The target is an endo-arabinase from Flavobacterium: MKLKLVLYLIPSLILLSCNSKTDDAQAIKSLLEKESSSWRLGDSKTHAACWHIQPYSKILISTVDGKTLDIPAENIIKPIANSSGGTSINTNYKMSIHDDNAWVSHDEVSIAKDGKKTFSHEIRLLEKINGDWKLVGQSIHAYK

The starting binder is a nanobody, numbered sequentially along its chain: EVQLVESGGGLVQAGGSLRLSCVASGIPFTGFYNAWYRQPPGNERDWVATIEMESTNYADSVKGRFTVSRDNAKNTLYLQMNSLEPEDTATYYCWDKFLNIWGQGTLVTVSS

Predicted structure:
Amino acid sequence: MKLKLVLYLIPSLILLSCNSKTDDAQAIKSLLEKESSSWRLGDSKTHAACWHIQPYSKILISTVDGKTLDIPAENIIKPIANSSGGTSINTNYKMSIHDDNAWVSHDEVSIAKDGKKTFSHEIRLLEKINGDWKLVGQSIHAYK
Amino acid sequence: EVQLVESGGGLVQAGGSLRLSCVASGIPFTGFYNAWYRQPPGNERDWVATIEMESTNYADSVKGRFTVSRDNAKNTLYLQMNSLEPEDTATYYCWDKFLNIWGQGTLVTVSS
């Protein structure tokens, strides 16, 4: 019977996937990529679901000319007023994950619709809430 | 509360010029990623120009005629519109990506 051989192999594969820190790292990476994509595409429901704004949430942008913008965090989860389009490439992920808290650094190349590129170093602050990772803060540091 | 307010619209003859302004208020710092859009009567909102940091980009229909700029000290975004055509008639809106807000709009009418 073919089903007996399949059932015998499936339990072994499940046991190999029991590294919670590796699972959390992949879940966080997927969340960050989903947040960036939904923002650019104007998918308001998906984008807002990536965030869990807290009283201590901070969203900061440091521009190339050295100015700091302090964005009201609630403005991020409102329906997306306009789709910017374009894409991004995130690299150099480094993560510190402890229980239900994480902080992530990565680089981003933002690619506009016409192919023009901008660059940033990013810090992302996350909490696991009811089993799901959510963004609670972000700092974007643009460079040339 | 953070707001964007456009001004400088009006009636102008074809070939003329206008300068639109958008003032950001309620935030202690200037906008970072800003754009101008326009909505012609009975049509959808169309992209006109973007300024991201110091990098500018324009729709083909306005390239060479329109210039976007920003004065960070005054927290003001500008759109200089030259060689205006009747097809430029629209309500013009400013937008800030990271504040996720539109302005109220300013009407530009270009007569032939």

All structures and effects on binding described here are computed estimates, and none has been tested experimentally.

N34T+N100S is predicted to be unfavorable for binding to the target. In the starting binder, Asn34 of CDR1 has no steady partner, while Asn100 of CDR3 lies against target Trp39 and hydrogen bonds to the backbone of Asn75, Lys78 and Pro79. Serine is shorter and may be unable to span those groups, but the mutant yields no reliable pose in which to check. The starting binder remains the parent sequence.

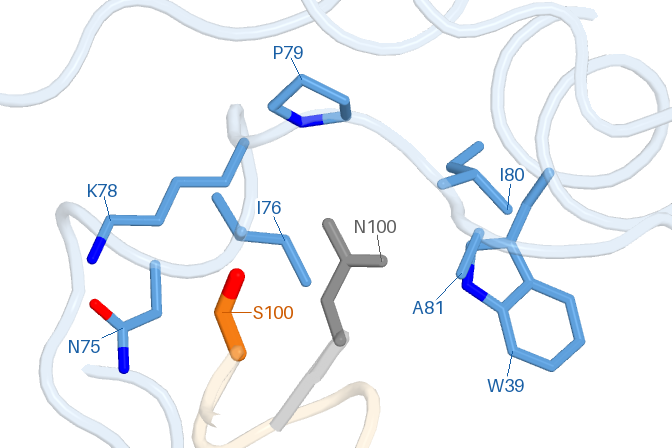
N100S near target Trp39, Asn75, Lys78 and Pro79, with the old side chain gray, the new one orange and target residues blue. Each close-up shows one of several predicted models, with close polar atoms joined by dashes; only those that persist from model to model count as bonds in the text.

Once K97R+F98Y is in CDR3, predicted affinity is higher. Lys97 touches target Trp39 and hydrogen bonds to Ser84; arginine keeps Trp39 and trades Ser84 for Ile80. Tyr98 retains the phenylalanine's contact with target Ile61 and adds Ile76. Elsewhere, binder Ile27 meets Pro72 and binder Glu52 forms a salt bridge with Arg40. A flat guanidinium and a tyrosine ring plausibly suit this aromatic and aliphatic surface, though their shares cannot be separated. Both mutations enter the parent sequence.

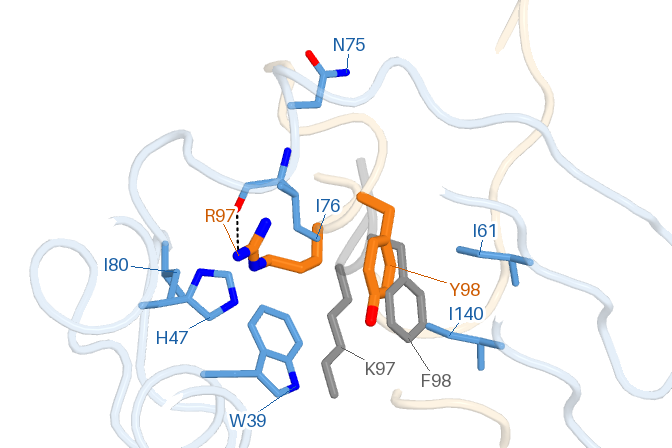
K97R+F98Y among target Trp39, Ile61, Ile76 and Ile80.

Carrying F29G+N57V, the binder is severely impaired in modeled binding relative to the parent sequence. Phe29 in CDR1 only grazes target Lys67 and Leu69, and Asn57 in CDR2 rests against Lys113. With no dependable pose for the mutant, these modest contacts do not explain so large a loss. Glycine might loosen CDR1, or valine might suit a polar neighborhood poorly. The pair is dropped.

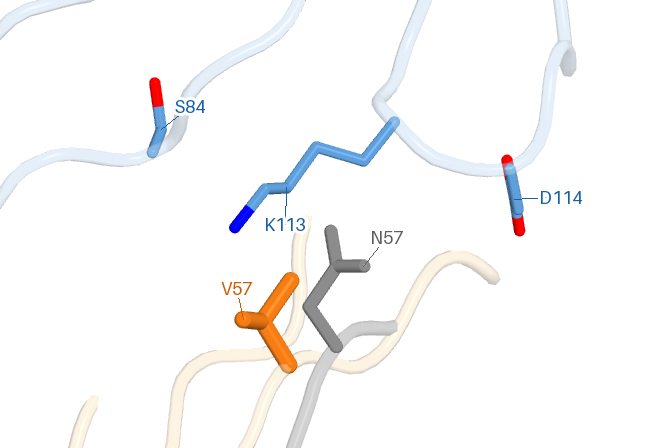
N57V beside target Ser84, Lys113 and Asp114.

S55R+W95F strongly disfavors binding in the prediction. Ser55 of CDR2 hydrogen bonds to target Asp114 and touches Lys116, while Trp95 of CDR3 covers Ala81. The mutant cannot be placed with confidence. Arginine may be too bulky, and brings positive charge close to a lysine, while phenylalanine offers less surface than tryptophan. Either could contribute, and neither is kept.

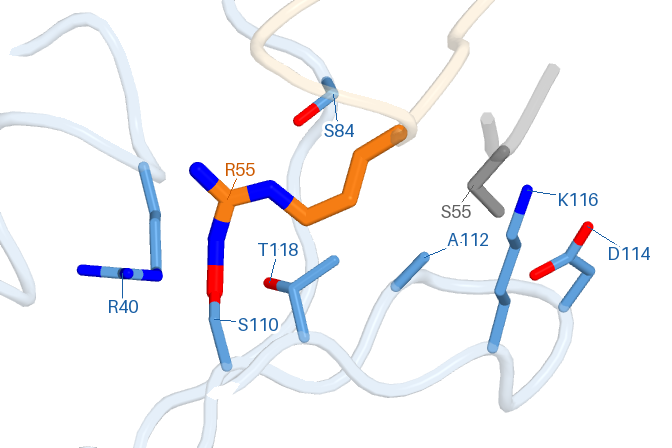
S55R near target Ala112, Asp114 and Lys116.

The computed outcome for Y98S+L99N, compared with the parent sequence, is a large loss. Tyr98 sits against target Ile61 and Ile76, and Leu99 hydrogen bonds through its backbone to Asn75. No trustworthy pose emerges after the change. Putting smaller or more polar side chains at both CDR3 positions probably leaves the target's isoleucines without a hydrophobic partner, and the design is set aside.

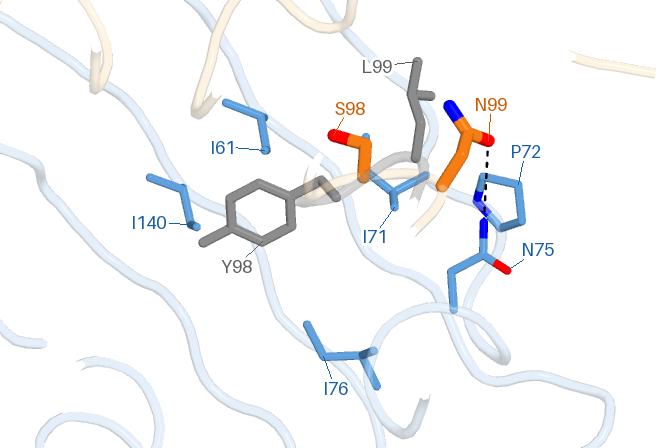
Y98S+L99N with target Ile61, Pro72, Asn75 and Ile76.

P28V+S55L is modeled as unfavorable. In CDR1, Pro28 contacts target Leu69, whereas valine meets Lys67. Leu55 gives up the serine's hydrogen bond to Asp114 and its contact with Lys116, settling against Ser110 and Ala112. Binder Tyr98 gains Ile71, but binder Ile27 loses Pro72, Tyr33 loses its packing with Ser84, and Asn100 its bond to the Asn75 backbone. Removing a rigid proline and adding bulk to CDR2 may each disturb the fit. The parent sequence stands.

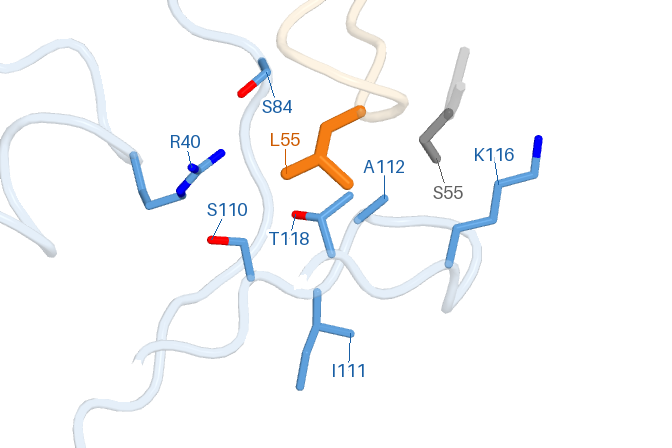
S55L near target Ser110, Ala112 and Lys116.

With F29L+S55G in the sequence, predicted affinity is much higher. The mutated residues themselves do little at the interface: Leu29 brushes target Leu69, as phenylalanine did, and Gly55 loses the hydrogen bond to Asp114, only skimming that residue, Ala112 and Lys116.

The gains lie in CDR1, where Ile27 reaches target Ile71, Thr30 reaches Ile61, and Tyr33 exchanges packing against Ser84 for a hydrogen bond to its backbone. Glycine may ease the CDR2 turn and leucine may let CDR1 settle closer, although neither is tested alone. This design becomes the parent sequence.

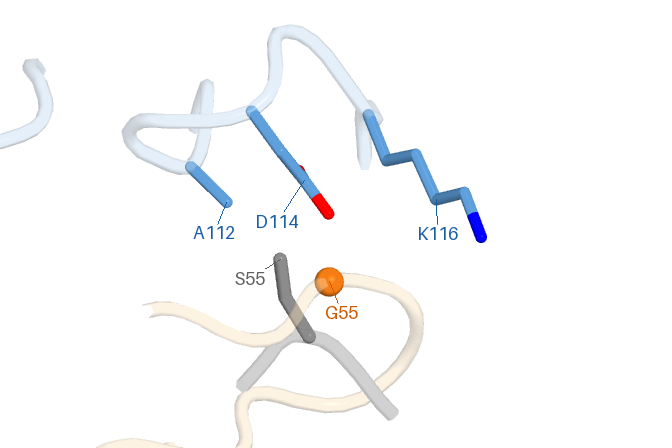
S55G next to target Ala112, Asp114 and Lys116.

With Y33L+L99M, the binder is greatly impaired in predicted binding. Tyr33 lies against target Trp39 and hydrogen bonds to the side chain and backbone of Ser84; leucine retains only Trp39. Met99 preserves the backbone bond to Asn75 and adds Pro72. However, the binder shifts, and its Val2 and Ile27 lose Pro72, with Ile27 also leaving Ile71. Loss of the aromatic ring or intrusion of methionine beside Pro72 could be responsible. Both are discarded.

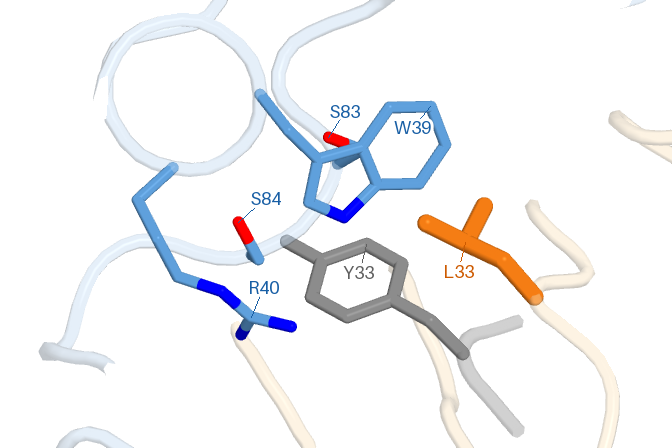
Y33L with target Trp39, Arg40 and Ser84.

E52L+L99I disfavors modeled binding. Glu52 of CDR2 pairs with target Arg40 and touches Ala112, while leucine cannot form the salt bridge and makes only faint contact with Ala112 and Thr118. Ile99 keeps the backbone bond to Asn75. Binder Thr50 also loses its hydrogen bond to Ser84, and Tyr33 its bond to that residue's backbone. The missing charge pair is a likely cause, though branching at position 99 may contribute. The parent sequence is retained.

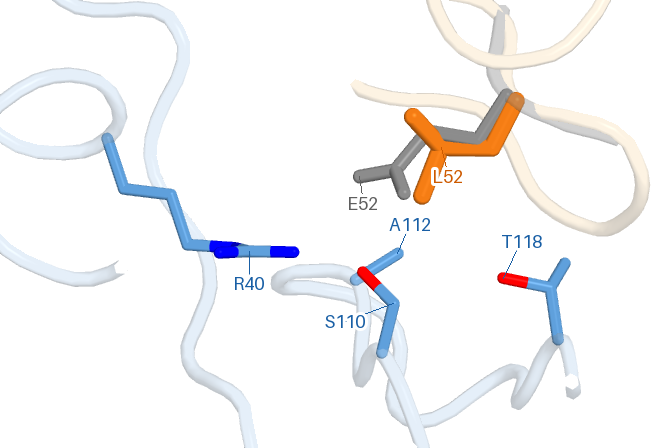
E52L near target Arg40, Ala112 and Thr118.

For M53G+N100D, the predicted outcome is a heavy loss. Met53 of CDR2 covers target Thr118 and Ala142, and glycine leaves just a trace of the Thr118 contact. Asp100 forms a salt bridge with Lys78 but forfeits the asparagine's bonds to the Asn75 and Lys78 backbone, presumably because a carboxylate cannot donate hydrogen bonds. The binder moves, taking its Val2 and Ile27 away from Pro72. The new charge pair does not appear to compensate, and neither mutation is adopted.

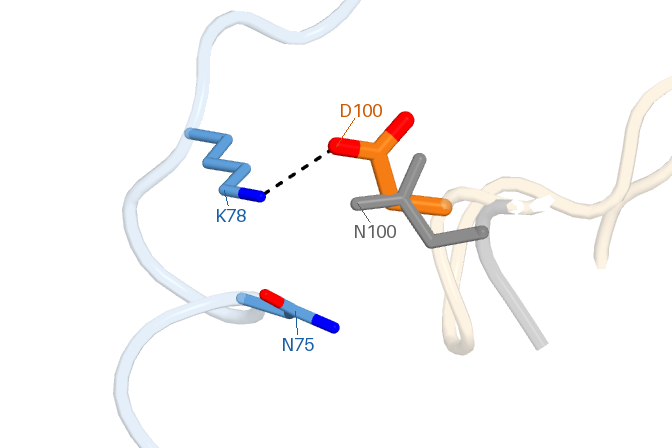
N100D with target Asn75 and Lys78, the old binder overlaid on the new pose.

Y33F+N57D has essentially no predicted effect on binding. Phe33 stays against target Trp39 and adds Ser83, but loses the tyrosine's hydrogen bonds to Ser84. Asp57 remains beside Lys113 without the asparagine's bond to the Ser84 backbone. Binder Thr50 also releases Ser84, while binder Glu54 gains a salt bridge with Lys144. The bonds around Ser84 therefore seem dispensable, or at least replaceable, with a ring still at position 33. The parent sequence stays as it is.

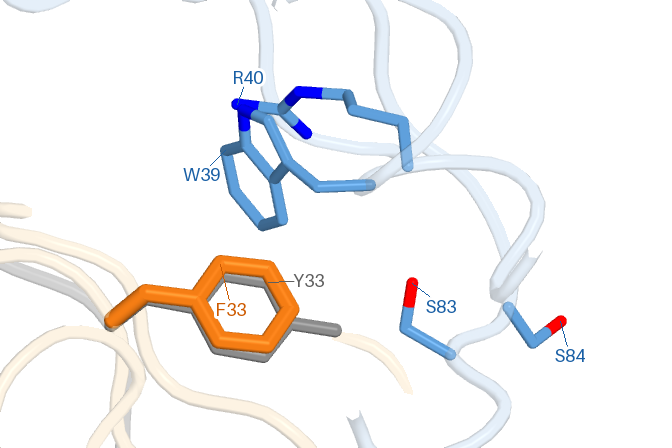
Y33F beside target Trp39, Ser83 and Ser84.

Once E54D+W95L is introduced, computed affinity is lower. In CDR2, Asp54 trades the glutamate's contact with target Thr118 for a salt bridge with Lys144. Trp95 spans Ile80 and Ala81, whereas leucine scarcely reaches Ala81. Binder Arg97 gains bonds to the Trp39 and Ala81 backbone, but binder Val2 and Ile27 lose Pro72, and Thr30 loses Ile61. The lost nonpolar contact probably outweighs the polar additions, and the design goes no further.

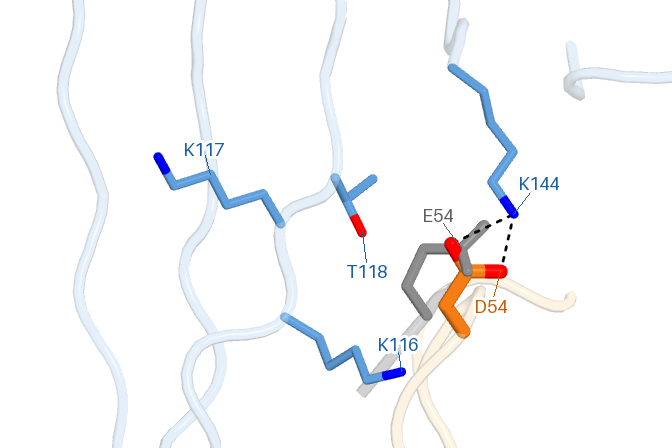
E54D near target Lys116, Thr118 and Lys144.

Carrying T30L+E54D, the binder is expected to bind far more weakly than the parent sequence. Thr30 fits against target Ile61 and Leu69, yet the larger leucine only glances off Leu69. Asp54 again leaves Thr118, this time hydrogen bonding to Ser110. The pose changes, and binder Ile27 loses Ile71 and Pro72. Position 30 may lack room for leucine, though E54D appears in two weakened designs and cannot be cleared. Neither mutation is carried forward.

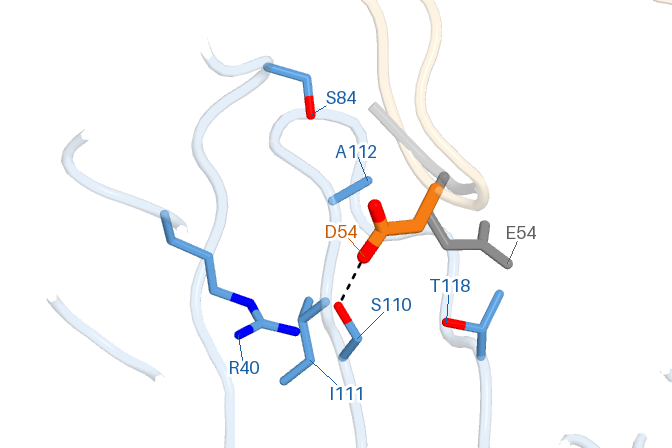
E54D near target Ser110, Ala112 and Thr118, with the old binder superimposed on the new pose.

Y33F+Y98V sharply disfavors binding in the model. Tyr98 contacts target Ile61, Ile76 and Ile140, and valine reaches only Ile61. Phe33 now loses Trp39 as well as the Ser84 bonds, lightly touching Arg40 instead. Binder Val2 and Ile27 leave Pro72, and Thr30 leaves Ile61. Since Y33F is tolerated alongside N57D, suspicion falls mainly on Val98, which is hydrophobic but probably too short to cover the isoleucine cluster. The parent sequence is kept.

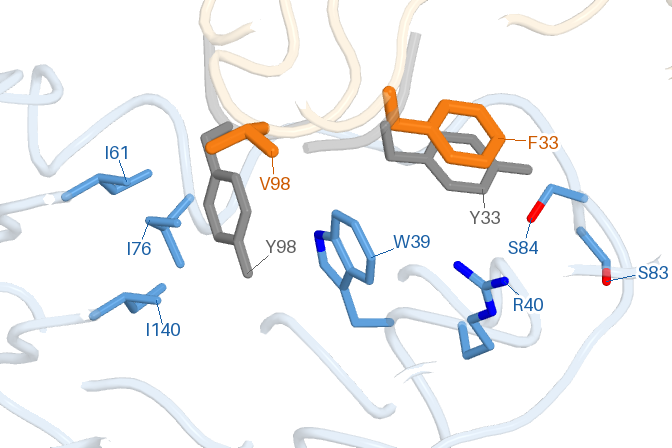
Y33F+Y98V among target Trp39, Arg40, Ile61, Ile76 and Ile140.

The modeled result of F32L+M53G is a loss against the parent sequence. Phe32 in CDR1 spreads across target Ile61, Thr63, Ile140 and Ala142, of which leucine keeps only Ala142. Gly53 again vacates Ala142 and hardly contacts Thr118. Binder Tyr98 picks up Trp39, but binder Tyr33 loses it and Thr30 loses Ile61. Both mutations remove nonpolar bulk from the same face of the target's strands, which likely accounts for the decline. They are not retained.

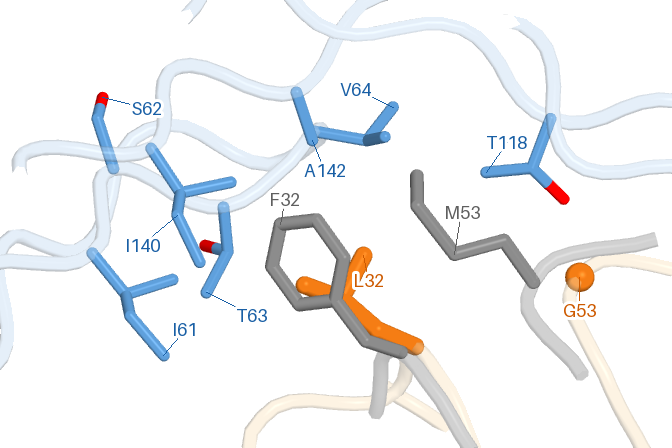
F32L+M53G over target Ile61, Thr63, Thr118, Ile140 and Ala142.

T50I+L99T is predicted to be highly unfavorable. Isoleucine replaces the hydrogen bond from Thr50 of CDR2 to target Ser84 with packing against Ser83 and Ser84. Thr99 maintains the backbone bond to Asn75, but the binder slides and its Val2 and Ile27 lose Pro72. Because the Thr50 bond also disappears in the neutral Y33F+N57D design, its loss seems insufficient as an explanation. Extra bulk at 50 or altered loop shape at 99 may matter more. The parent sequence is unchanged.

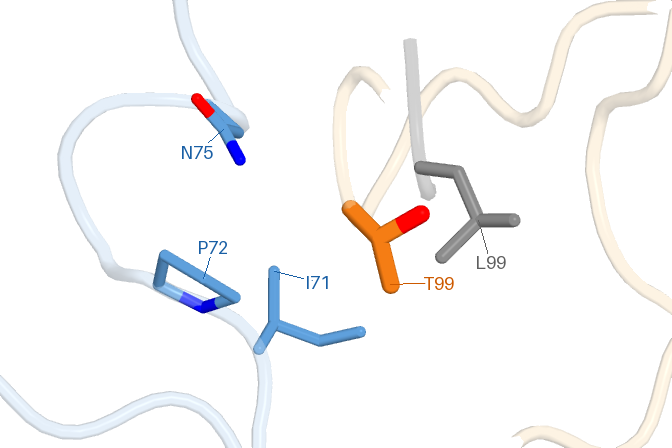
L99T beside target Ile71, Pro72 and Asn75.

With F32H+W95R in place, affinity is expected to be much lower. His32 abandons the phenylalanine's site on target Ile61, Thr63, Ile140 and Ala142, and touches Leu69. Arg95 hydrogen bonds to the Pro79 backbone rather than covering Ile80 and Ala81. The binder repositions, pulling its Ile27 off Ile71 and Pro72. Polar replacements appear to be poor substitutes for these large hydrophobic rings, and both are left behind.

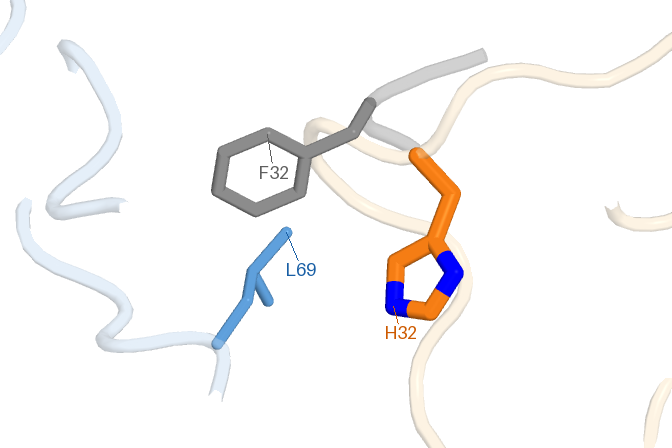
F32H near target Leu69, with the old binder laid over the new pose.

With R97G+L99I, the binder is severely impaired in computed binding. In the parent sequence, Arg97 forms a salt bridge with target Glu35, lies against Trp39 and hydrogen bonds to His47. Glycine can supply none of these, and the mutant has no credible pose. L99I keeps its backbone bond to Asn75 when paired with E52L, in a milder loss, so removal of arginine is the likelier main cause. The pair is not adopted.

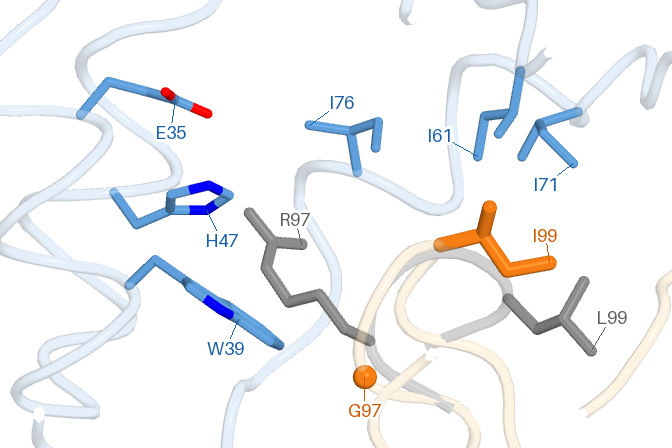
R97G+L99I with target Glu35, Trp39, His47 and Ile71.

The best design overall carries F29L+S55G+K97R+F98Y. It is predicted to bind far better than the starting nanobody, with a confidently modeled interface.

Its sequence is: EVQLVESGGGLVQAGGSLRLSCVASGIPLTGFYNAWYRQPPGNERDWVATIEMEGTNYADSVKGRFTVSRDNAKNTLYLQMNSLEPEDTATYYCWDRYLNIWGQGTLVTVSS

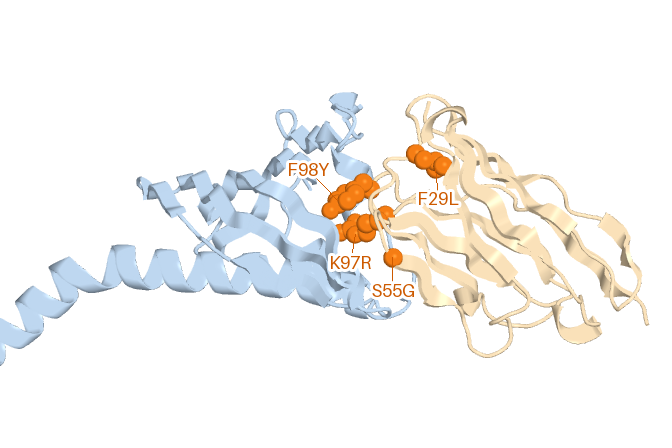
The whole final complex, with the target pale blue, the binder pale orange and side chains that differ from the start as orange spheres.

The predictions favor broad hydrophobic coverage of this target, with the caveat that every mutation is assessed in a pair. Binder Phe32 and Tyr98 provide large rings for the surface around target Ile61 and Ile140, Met53 extends coverage to Thr118 and Ala142, and Trp95 covers Ile80 and Ala81. Binder Val2, Ile27, Pro28 and the compact Thr30 line the stretch around target Leu69, Ile71 and Pro72, and losing Pro72 recurs among weakened designs.

The favored polar partners are binder Arg97 for target Glu35, Trp39 and His47, an acid at 52 for Arg40, and the amide of Asn100 for the backbone at Asn75 and Lys78. Binder position 33 seems to need a ring near Trp39 more than a hydroxyl. Leu29 and Gly55 are favored together despite little direct contact. Leu99 is best preserved, since every design replacing it fares worse, even when its backbone bond survives.

The modeled results argue against smaller or more polar residues at binder positions 32, 53, 95 and 98, against added bulk at 30, 50 and 55, and against buying a new salt bridge at the expense of existing hydrophobic contact.